A tyrosine in a loop is the only aromatic residue in this binding site on an ELMO domain-containing protein from flowering plants (Mesangiospermae). The rest is mostly leucines, serines and glutamates, and the binder is an antibody Fv. Every structure and binding outcome described here is a computational prediction, not a measurement.

Target sequence: MFLCIITESFQRLLNKQDGHRAEWEYPFAVAGINISFMLTQMLDLKAGYPSSLSGICFLQLLEDDEMAFDNLFCVAFQMMDAQWLAKRATYMEFNDVLKSTRMELELELALEGISSVKDLPAYNLLR

Starting design: VH: QVQLLQSGAELVRPGSSVKISCKASGYTFTDYLMHWVKQRPGQGLEWIGQIIPYYGRAHYNGNFRDKATLTADKSSSTAYMHLSSLTSEDSAVYFCARTSLSRIDDEYWGQGTLVTVSA VL: DIQMTQSPASLSVSVGETVTITCRASENILYVLIWYQQKQGKSPQLLVYAASKLVDGVPSRFSGSGSGTQYSLKINSLQSEDFGSYYCQHFRKRPWTFGAGTKLEIK

This is the structural model for those sequences.
């Protein structure tokens, strides 16, 4: 899960706040834990199946790709970073950005023609 | 409180078109899906399609791809369905319904719009 | 497209009886099935989702069950407010098709 594919965008994220690395890295680590938990909750399989539309979409991706969880984690992380930067967010806005990230991911999963994580528009954030 | 308010009944002639509106209030319009359902008098429910207002992108039941066009206006929080080349088979009540991506039980329906196609 | 075959088309029963309505899917829908109740002149109301989960406020005399291609809605000890039409719908993949419906009438 923490073995996301390293991209120029991800490396740029790690270096974006020269001189502010300690504060930035704290939200970064917390973001990773929360995104992992979010994806796990989408697949809440109480009776062996998801009970949400986003969970159904996610399960369909997993049926064809065992790495779909890890790939989706990387996408969601980059989405959160993009929203964080666009809003010029602070620690006080962490939960708001996480909620917005979840919503955007769920909306992308609902698009026509999504049969793999690579089909998500936000997948381009990894390149 | 979530509310979906649909436009009023329509009486139209065969071969014409009609545009039904569904105005949403009480929630963030672009966070949810909107879908449309047809019910002919005394008959069952038929899924027409859905729109994702955030993107303005729609999925259609194949039976309706040449009949219905779904759009959404973010600024007015209103979803629309355009029905073209109307025939007597299009006489029905049409419902809009909001669905949640994260909670299937978080669903709300409009009151329905009666369309009558009369020769 | 996934077709939903719902039966029976209608039932005439008395208050206090137990009824079962069934839906058969043309392929495996993995529990992604919804049951609606619709009263005359009203919008459909969601009763059951994920095949067996009751919506908050739905009486416990309603229960959903099934797996694979075969699903059922059971109403124990029918009450006068339970008469109306019932529909199943799947959300497995688009289009999200409905069953043809079951009209539940007072005998």
């Amino acid at each position: 899960m923490f073995l996301c594919i390293i991209t120029e965008s991800f490396q740029r994220l790690l270096n974006k706040q020269d001189g502010h690395r300690a504060e930035w890295e704290y939200p970064f680590a917390v973001a990773g834990i929360n995104i992992s938990f979010m994806l796990t909750q989408m697949l809440d399989l109480k009776a062996g199946y998801p009970s949400s539309l986003s969970g159904i979409c996610f399960l369909q991706l997993l049926e064809d790709d065992e790495m779909a969880f890890d790939n989706l984690f990387c996408v969601a992380f980059q989405m959160m970073d993009a929203q964080w930067l666009a809003k010029r967010a602070t620690y006080m806005e962490f939960n708001d950005v996480l909620k917005s990230t979840r919503m955007e991911l769920e909306l992308e999963l609902a698009l026509e023609g999504i049969s793999s994580v690579k089909d998500l528009p936000a997948y381009n954030l990894l390149r | 409180q979530v509310q979906l308010l649909q436009s009023g009944a329509e009486l139209v002639r065969p071969g014409s078109s009609v545009k039904i509106s569904c105005k949403a209030s009480g929630y963030t319009f672009t966070d949810y899906l909107m879908h449309w359902v047809k019910q002919r008098p005394g008959q069952g429910l038929e899924w027409i399609g859905q729109i994702i207002p955030y993107y303005g992108r729609a999925h259609y039941n194949g039976n309706f791809r040449d009949k219905a066009t779904l759009t959404a206006d973010k600024s007015s929080s209103t979803a629309y369905m355009h029905l073209s080349s109307l025939t007597s088979e299009d006489s029905a009540v049409y419902f809009c319904a909001r669905t949640s991506l994260s909670r299937i039980d978080d669903e709300y329906w409009g009151q329905g719009t009666l369309v009558t196609v009369s020769a | 497209d996934i077709q939903m075959t719902q039966s029976p088309a209608s039932l005439s029963v008395s208050v206090g009886e137990t009824v079962t309505i069934t839906c058969r899917a043309s392929e495996n829908i993995l529990y992604v099935l919804i049951w609606y109740q619709q009263k005359q002149g009203k919008s459909p109301q969601l009763l059951v989702y994920a095949a067996s989960k009751l919506v908050d406020g739905v009486p416990s005399r309603f229960s959903g069950s099934g797996s694979g291609t075969q699903y059922s809605l059971k109403i124990n000890s029918l009450q006068s407010e339970d008469f109306g039409s019932y529909y199943c719908q799947h959300f497995r993949k688009r289009p999200w098709t409905f069953g043809a419906g079951t009209k539940l009438e007072i005998k």

Heavy- and light-chain residues carry the prefixes H: and L:, and target residues have none. Numbering runs sequentially along each chain and follows no antibody scheme. Each step modifies the template, the best design so far, and is compared with it.

In step 1, H:L33F+L:Y31V+L:F91I is predicted to compromise affinity. The larger H:F33 in CDR-H1 settles against L53 and A110, but L:V31 in CDR-L1 gives up the contact with Y49, the site's tyrosine. In CDR-L3, position L:91 shifts from L53 to I56. Hydrogen bonds from H:L101 to S54 and from L:A50 to Y49 disappear, while H:I104 gains one to S51. The losses may outweigh the new packing, though no single substitution can be blamed.

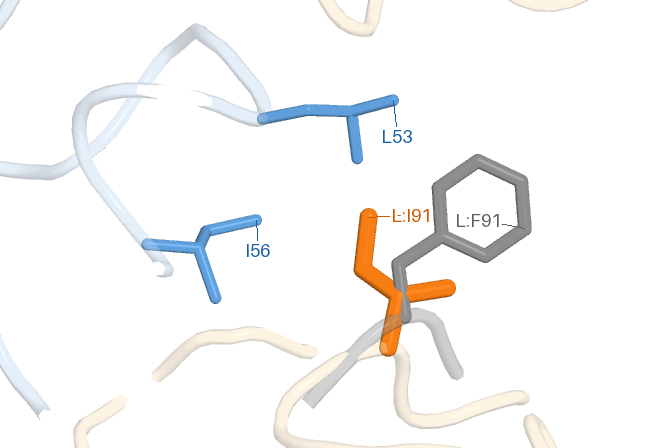
L:F91I near target L53 and I56, with the old side chain in gray, the new one in orange and target residues in blue. Here and below, any dashes link polar atoms that lie close in one sampled model; the text follows the consensus of the predictions, so the two can differ.

The step 2 variant, H:Y54M+H:Y55L+L:R92S, is expected to bind more weakly than the template. Both new CDR-H2 side chains still lie against L107, and H:L55 keeps L111. The clearer change is in CDR-L3, where L:R92 forms a salt bridge with E63 and a backbone hydrogen bond to Q60, while serine only grazes Q60. Losing that charge pair is a plausible cost, and losing the broad aromatic rings may add to it.

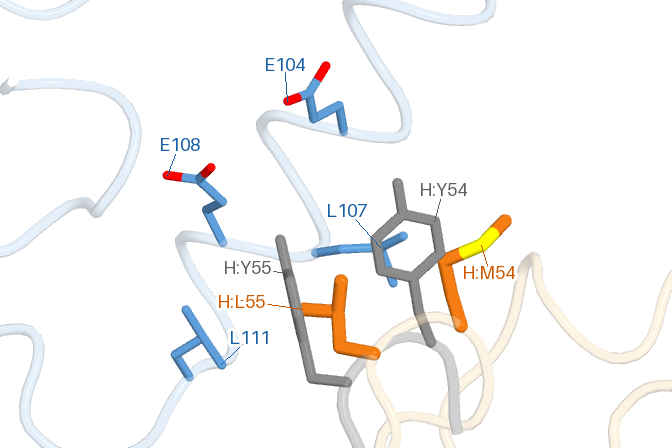
H:Y55L and H:Y54M beside target L107, E108 and L111.

With L:L30S+L:Y31N in step 3, predicted binding stays put. Asparagine at L:31 has no lasting contact with the target, and the L:A50 hydrogen bond is lost again. However, L:S30 and L:V32 now rest against Y49, so neighbors in CDR-L1 appear able to stand in for the binder's tyrosine. The template is unchanged.

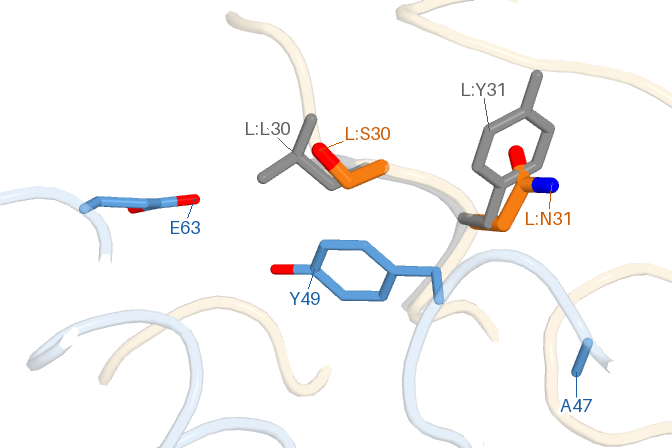
L:L30S and L:Y31N near target Y49 and E63.

In step 4, the H:Y55K+H:L101K variant is modelled to engage the target far less strongly than the template. No reliable bound arrangement emerges, so the new contacts are unknown. In the template, H:Y55 covers L107 and L111, while H:L101 in CDR-H3 lies against E106 and L107 and hydrogen-bonds through its backbone to L53 and S54. Placing charges at two largely nonpolar contacts probably costs more in lost hydration than nearby glutamates can repay.

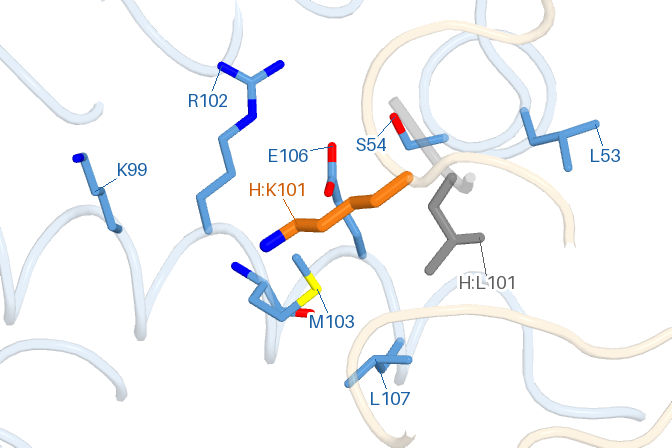
H:L101K laid onto the earlier design's pose, among target L53, S54, E106 and L107.

Step 5 introduces H:S100Y+L:S52T+L:R92L, which sharply reduces predicted affinity. The first two positions are marginal to the interface both before and after. Leucine at L:92 only brushes I56 and Q60 and cannot pair with E63. H:L101 gains nonpolar contacts but loses a hydrogen bond to S54, and L:A50 loses its bond to Y49. As in step 2, removal of the arginine is a likely contributor, although it is not isolated.

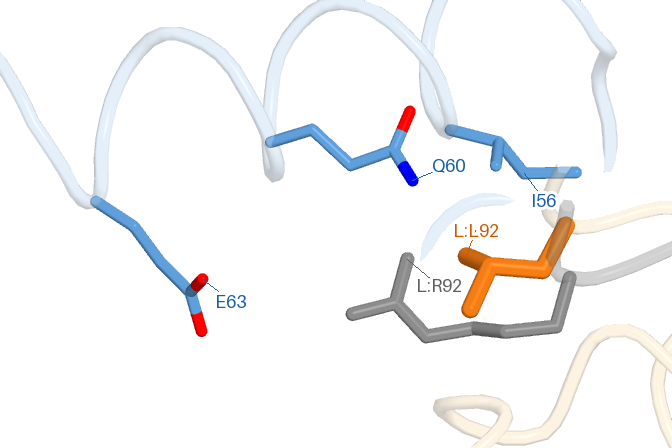
L:R92L next to target I56, Q60 and E63.

The step 6 variant, H:Y54H+H:Y55S, is expected to show much weaker binding than the template. Histidine preserves the contact of H:54 with L107, but serine at H:55 loses L107 and scarcely reaches L111. An added hydrogen bond from H:H59 to E112 does not make up the difference. Both substitutions are in CDR-H2, which suggests that this leucine patch needs a large side chain over it.

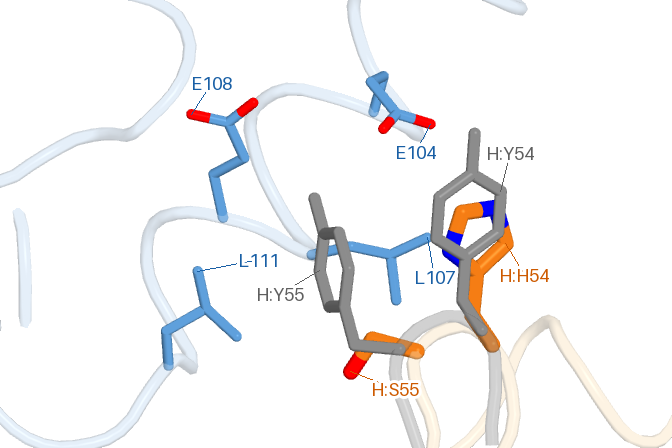
H:Y55S and H:Y54H facing target L107 and L111.

With L:V32T+L:F91L in step 7, computed binding goes up. Threonine, similar in shape to valine, keeps the contact with I56. L:L91 touches L53 and I56 only lightly, whereas the phenylalanine sits firmly on L53, and H:L33 now meets A110. These contacts do not readily explain the gain, though a smaller residue at L:91 might let the two chains seat better. The variant becomes the template.

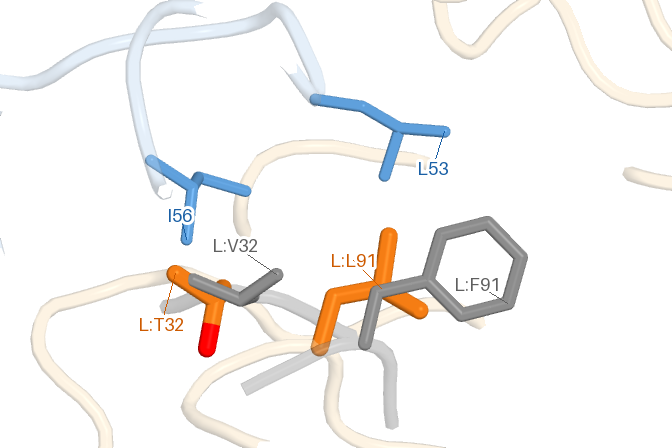
L:F91L and L:V32T beside target L53 and I56.

In step 8, the H:Y55L+H:L101K+H:S102P variant is predicted to hold the target far less tightly than the new template. The model finds no dependable placement for it. Lysine again replaces H:L101, and the adjacent proline may distort the backbone that bonds to L53 and S54. H:Y55, which in this template also contacts E108, is replaced too. Leucine at H:55 still allows a complex in step 2, which points toward the CDR-H3 changes.

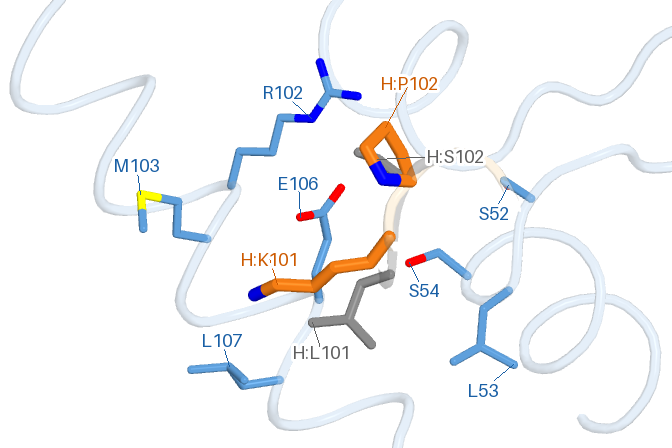
H:L101K and H:S102P near target L53, S54, E106 and L107.

In step 9, H:D31S+H:R103G+L:L30N spares predicted affinity. Serine at H:31 lies against M103 as the aspartate does, so the charge there seems dispensable. H:103 and L:30 remain at the fringe, near S52 and E63 respectively. H:I104 adds a backbone hydrogen bond to S51 and L:L91 closes on L53, without net benefit. The step 7 template stays.

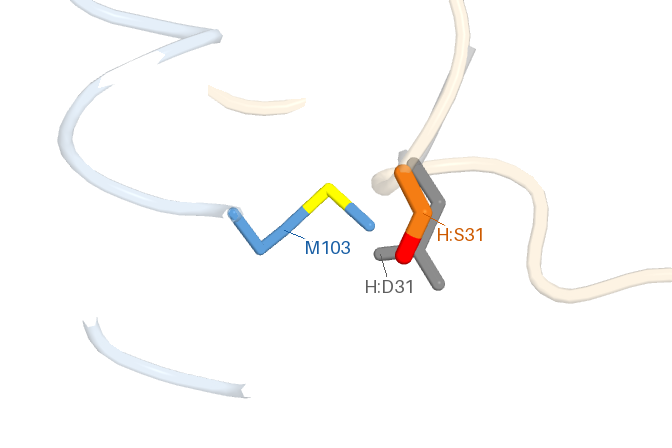
H:D31S against target M103.

The step 10 variant, H:T30S+H:Y55P, is predicted to bind far more weakly than the template. Its position on the target cannot be modelled with confidence. H:T30 only skims L107, and serine is a conservative replacement. The likelier cause is proline, which removes the ring spanning L107, E108 and L111 and constrains the CDR-H2 backbone.

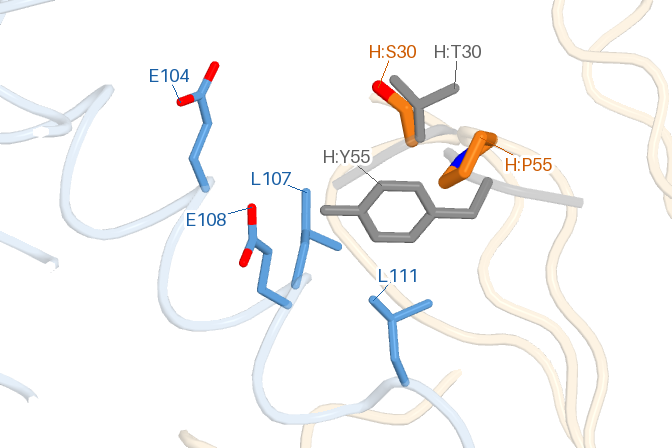
H:Y55P and H:T30S laid onto the earlier design's pose, near target L107, E108 and L111.

With H:Y55K+L:K53D in step 11, expected binding drops steeply. H:K55 forms a salt bridge with E108 and retains L111, but leaves L107. In CDR-L2, the template's L:K53 pairs with D44 and hydrogen-bonds to S51, whereas aspartate makes no stable contact and may be repelled by D44. Hydrogen bonds to the target backbone also shift, with H:H59 releasing A110 and E112 and H:Q50 taking up A110. The new salt bridge evidently does not offset the combined losses.

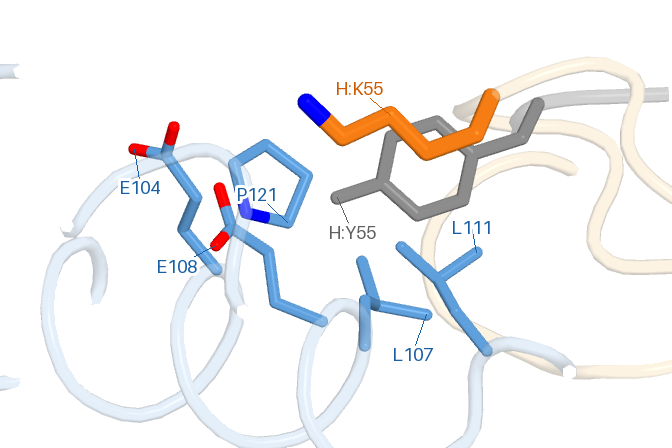
H:Y55K among target L107, E108 and L111.

In step 12, the H:Y54R+L:L30R+L:W96Y variant is modelled to engage the target more strongly than the template. H:R54 keeps the contact with L107, presumably through the nonpolar stem of its side chain. L:R30 turns a marginal position into one that lies against Y49 and forms a salt bridge with E63, while L:Y96 in CDR-L3 has less contact with L53 than tryptophan. H:L101 reaches A110, L:T32 reaches Y49, and the hydrogen bonds of H:H59 give way to that of H:Q50, as in step 11. The added charge pair is an attractive explanation, since variants with serine or asparagine at L:30 bring no gain, but it is not tested alone. All three substitutions enter the template.

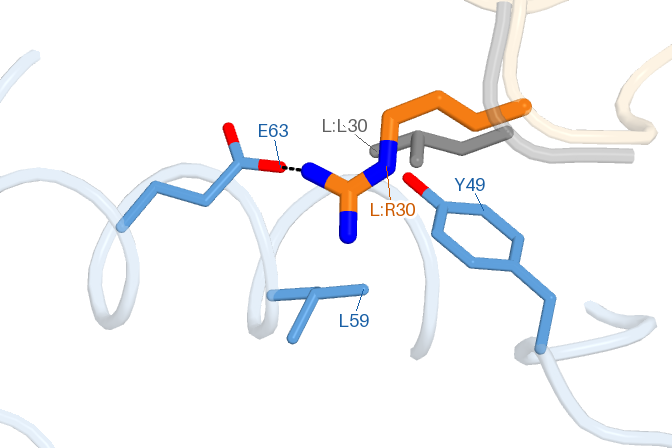
L:L30R beside target Y49, L59 and E63.

In step 13, H:D31E+H:L101A+L:R94K leaves predicted affinity about the same. H:E31 still meets M103, and lysine at L:94 in CDR-L3 keeps the arginine's hydrogen bond to the A110 backbone but not to L111. H:A101 loses side-chain contact with L53, L107 and A110, yet retains its backbone hydrogen bonds to L53 and S54, while H:L33 moves from A110 to L107. The backbone at H:101 thus seems to matter more than leucine's bulk. These substitutions are not kept.

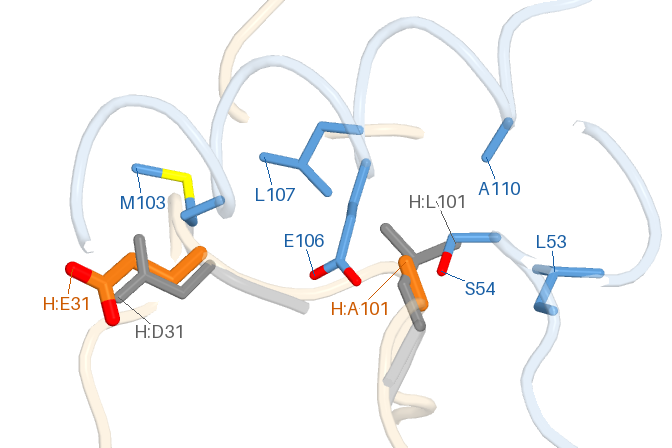
H:L101A and H:D31E near target L53, S54, M103 and E106.

The step 14 variant, L:K93R+L:R94K, is expected to bind on par with the template. Either basic residue at L:93 makes only glancing contact with Q60, and L:K94 again bonds to the backbone of A110 alone. Both exchanges preserve charge, and the bond to L111 appears expendable. The template is retained.

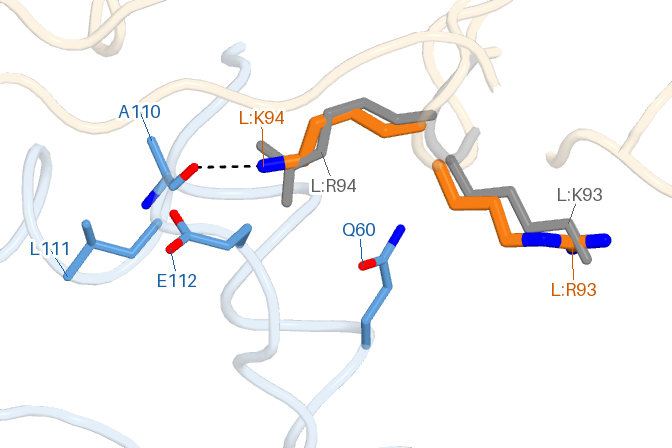
L:K93R and L:R94K near target Q60, A110 and L111.

The best design overall is the step 12 variant, which differs from the start by H:Y54R+L:L30R+L:V32T+L:F91L+L:W96Y. It is predicted to bind far better than the starting design, and its interface is modelled with confidence.

Final design: VH: QVQLLQSGAELVRPGSSVKISCKASGYTFTDYLMHWVKQRPGQGLEWIGQIIPRYGRAHYNGNFRDKATLTADKSSSTAYMHLSSLTSEDSAVYFCARTSLSRIDDEYWGQGTLVTVSA VL: DIQMTQSPASLSVSVGETVTITCRASENIRYTLIWYQQKQGKSPQLLVYAASKLVDGVPSRFSGSGSGTQYSLKINSLQSEDFGSYYCQHLRKRPYTFGAGTKLEIK

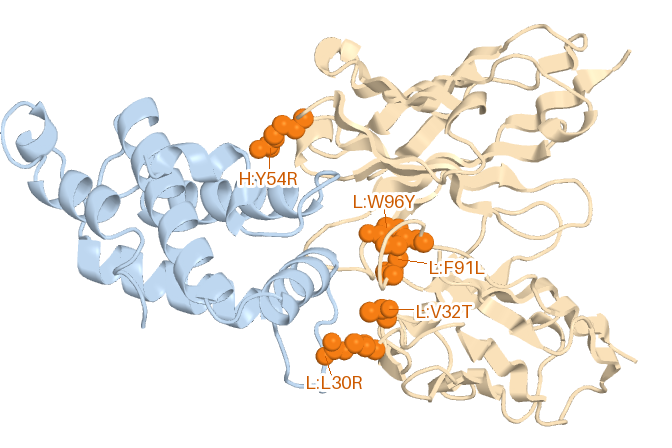
The final complex, with the target in pale blue, the binder in pale orange and side chains that differ from the start as orange spheres.

The predictions favor a binder that covers the target's leucines and brings positive charge to E63. H:Y55 is best left as tyrosine over L107, E108 and L111, since every variant replacing it fares worse, although each carries other changes. Its neighbor H:54 accommodates arginine against L107. H:101 supplies backbone hydrogen bonds to L53 and S54, with either leucine or alanine as its side chain. On the light chain, the predictions favor arginines at L:30 and L:92 facing E63 and Y49, lysine at L:53 beside S51, and threonine at L:32 together with leucine at L:91 near I56 and L53. H:31 and L:93 tolerate the changes tried, and L:94 accepts either basic residue. The changes to avoid, judged from combined substitutions, are lysine at H:101, proline at H:55 or H:102, small or charged residues at H:55, an acid at L:53 and loss of the arginine at L:92.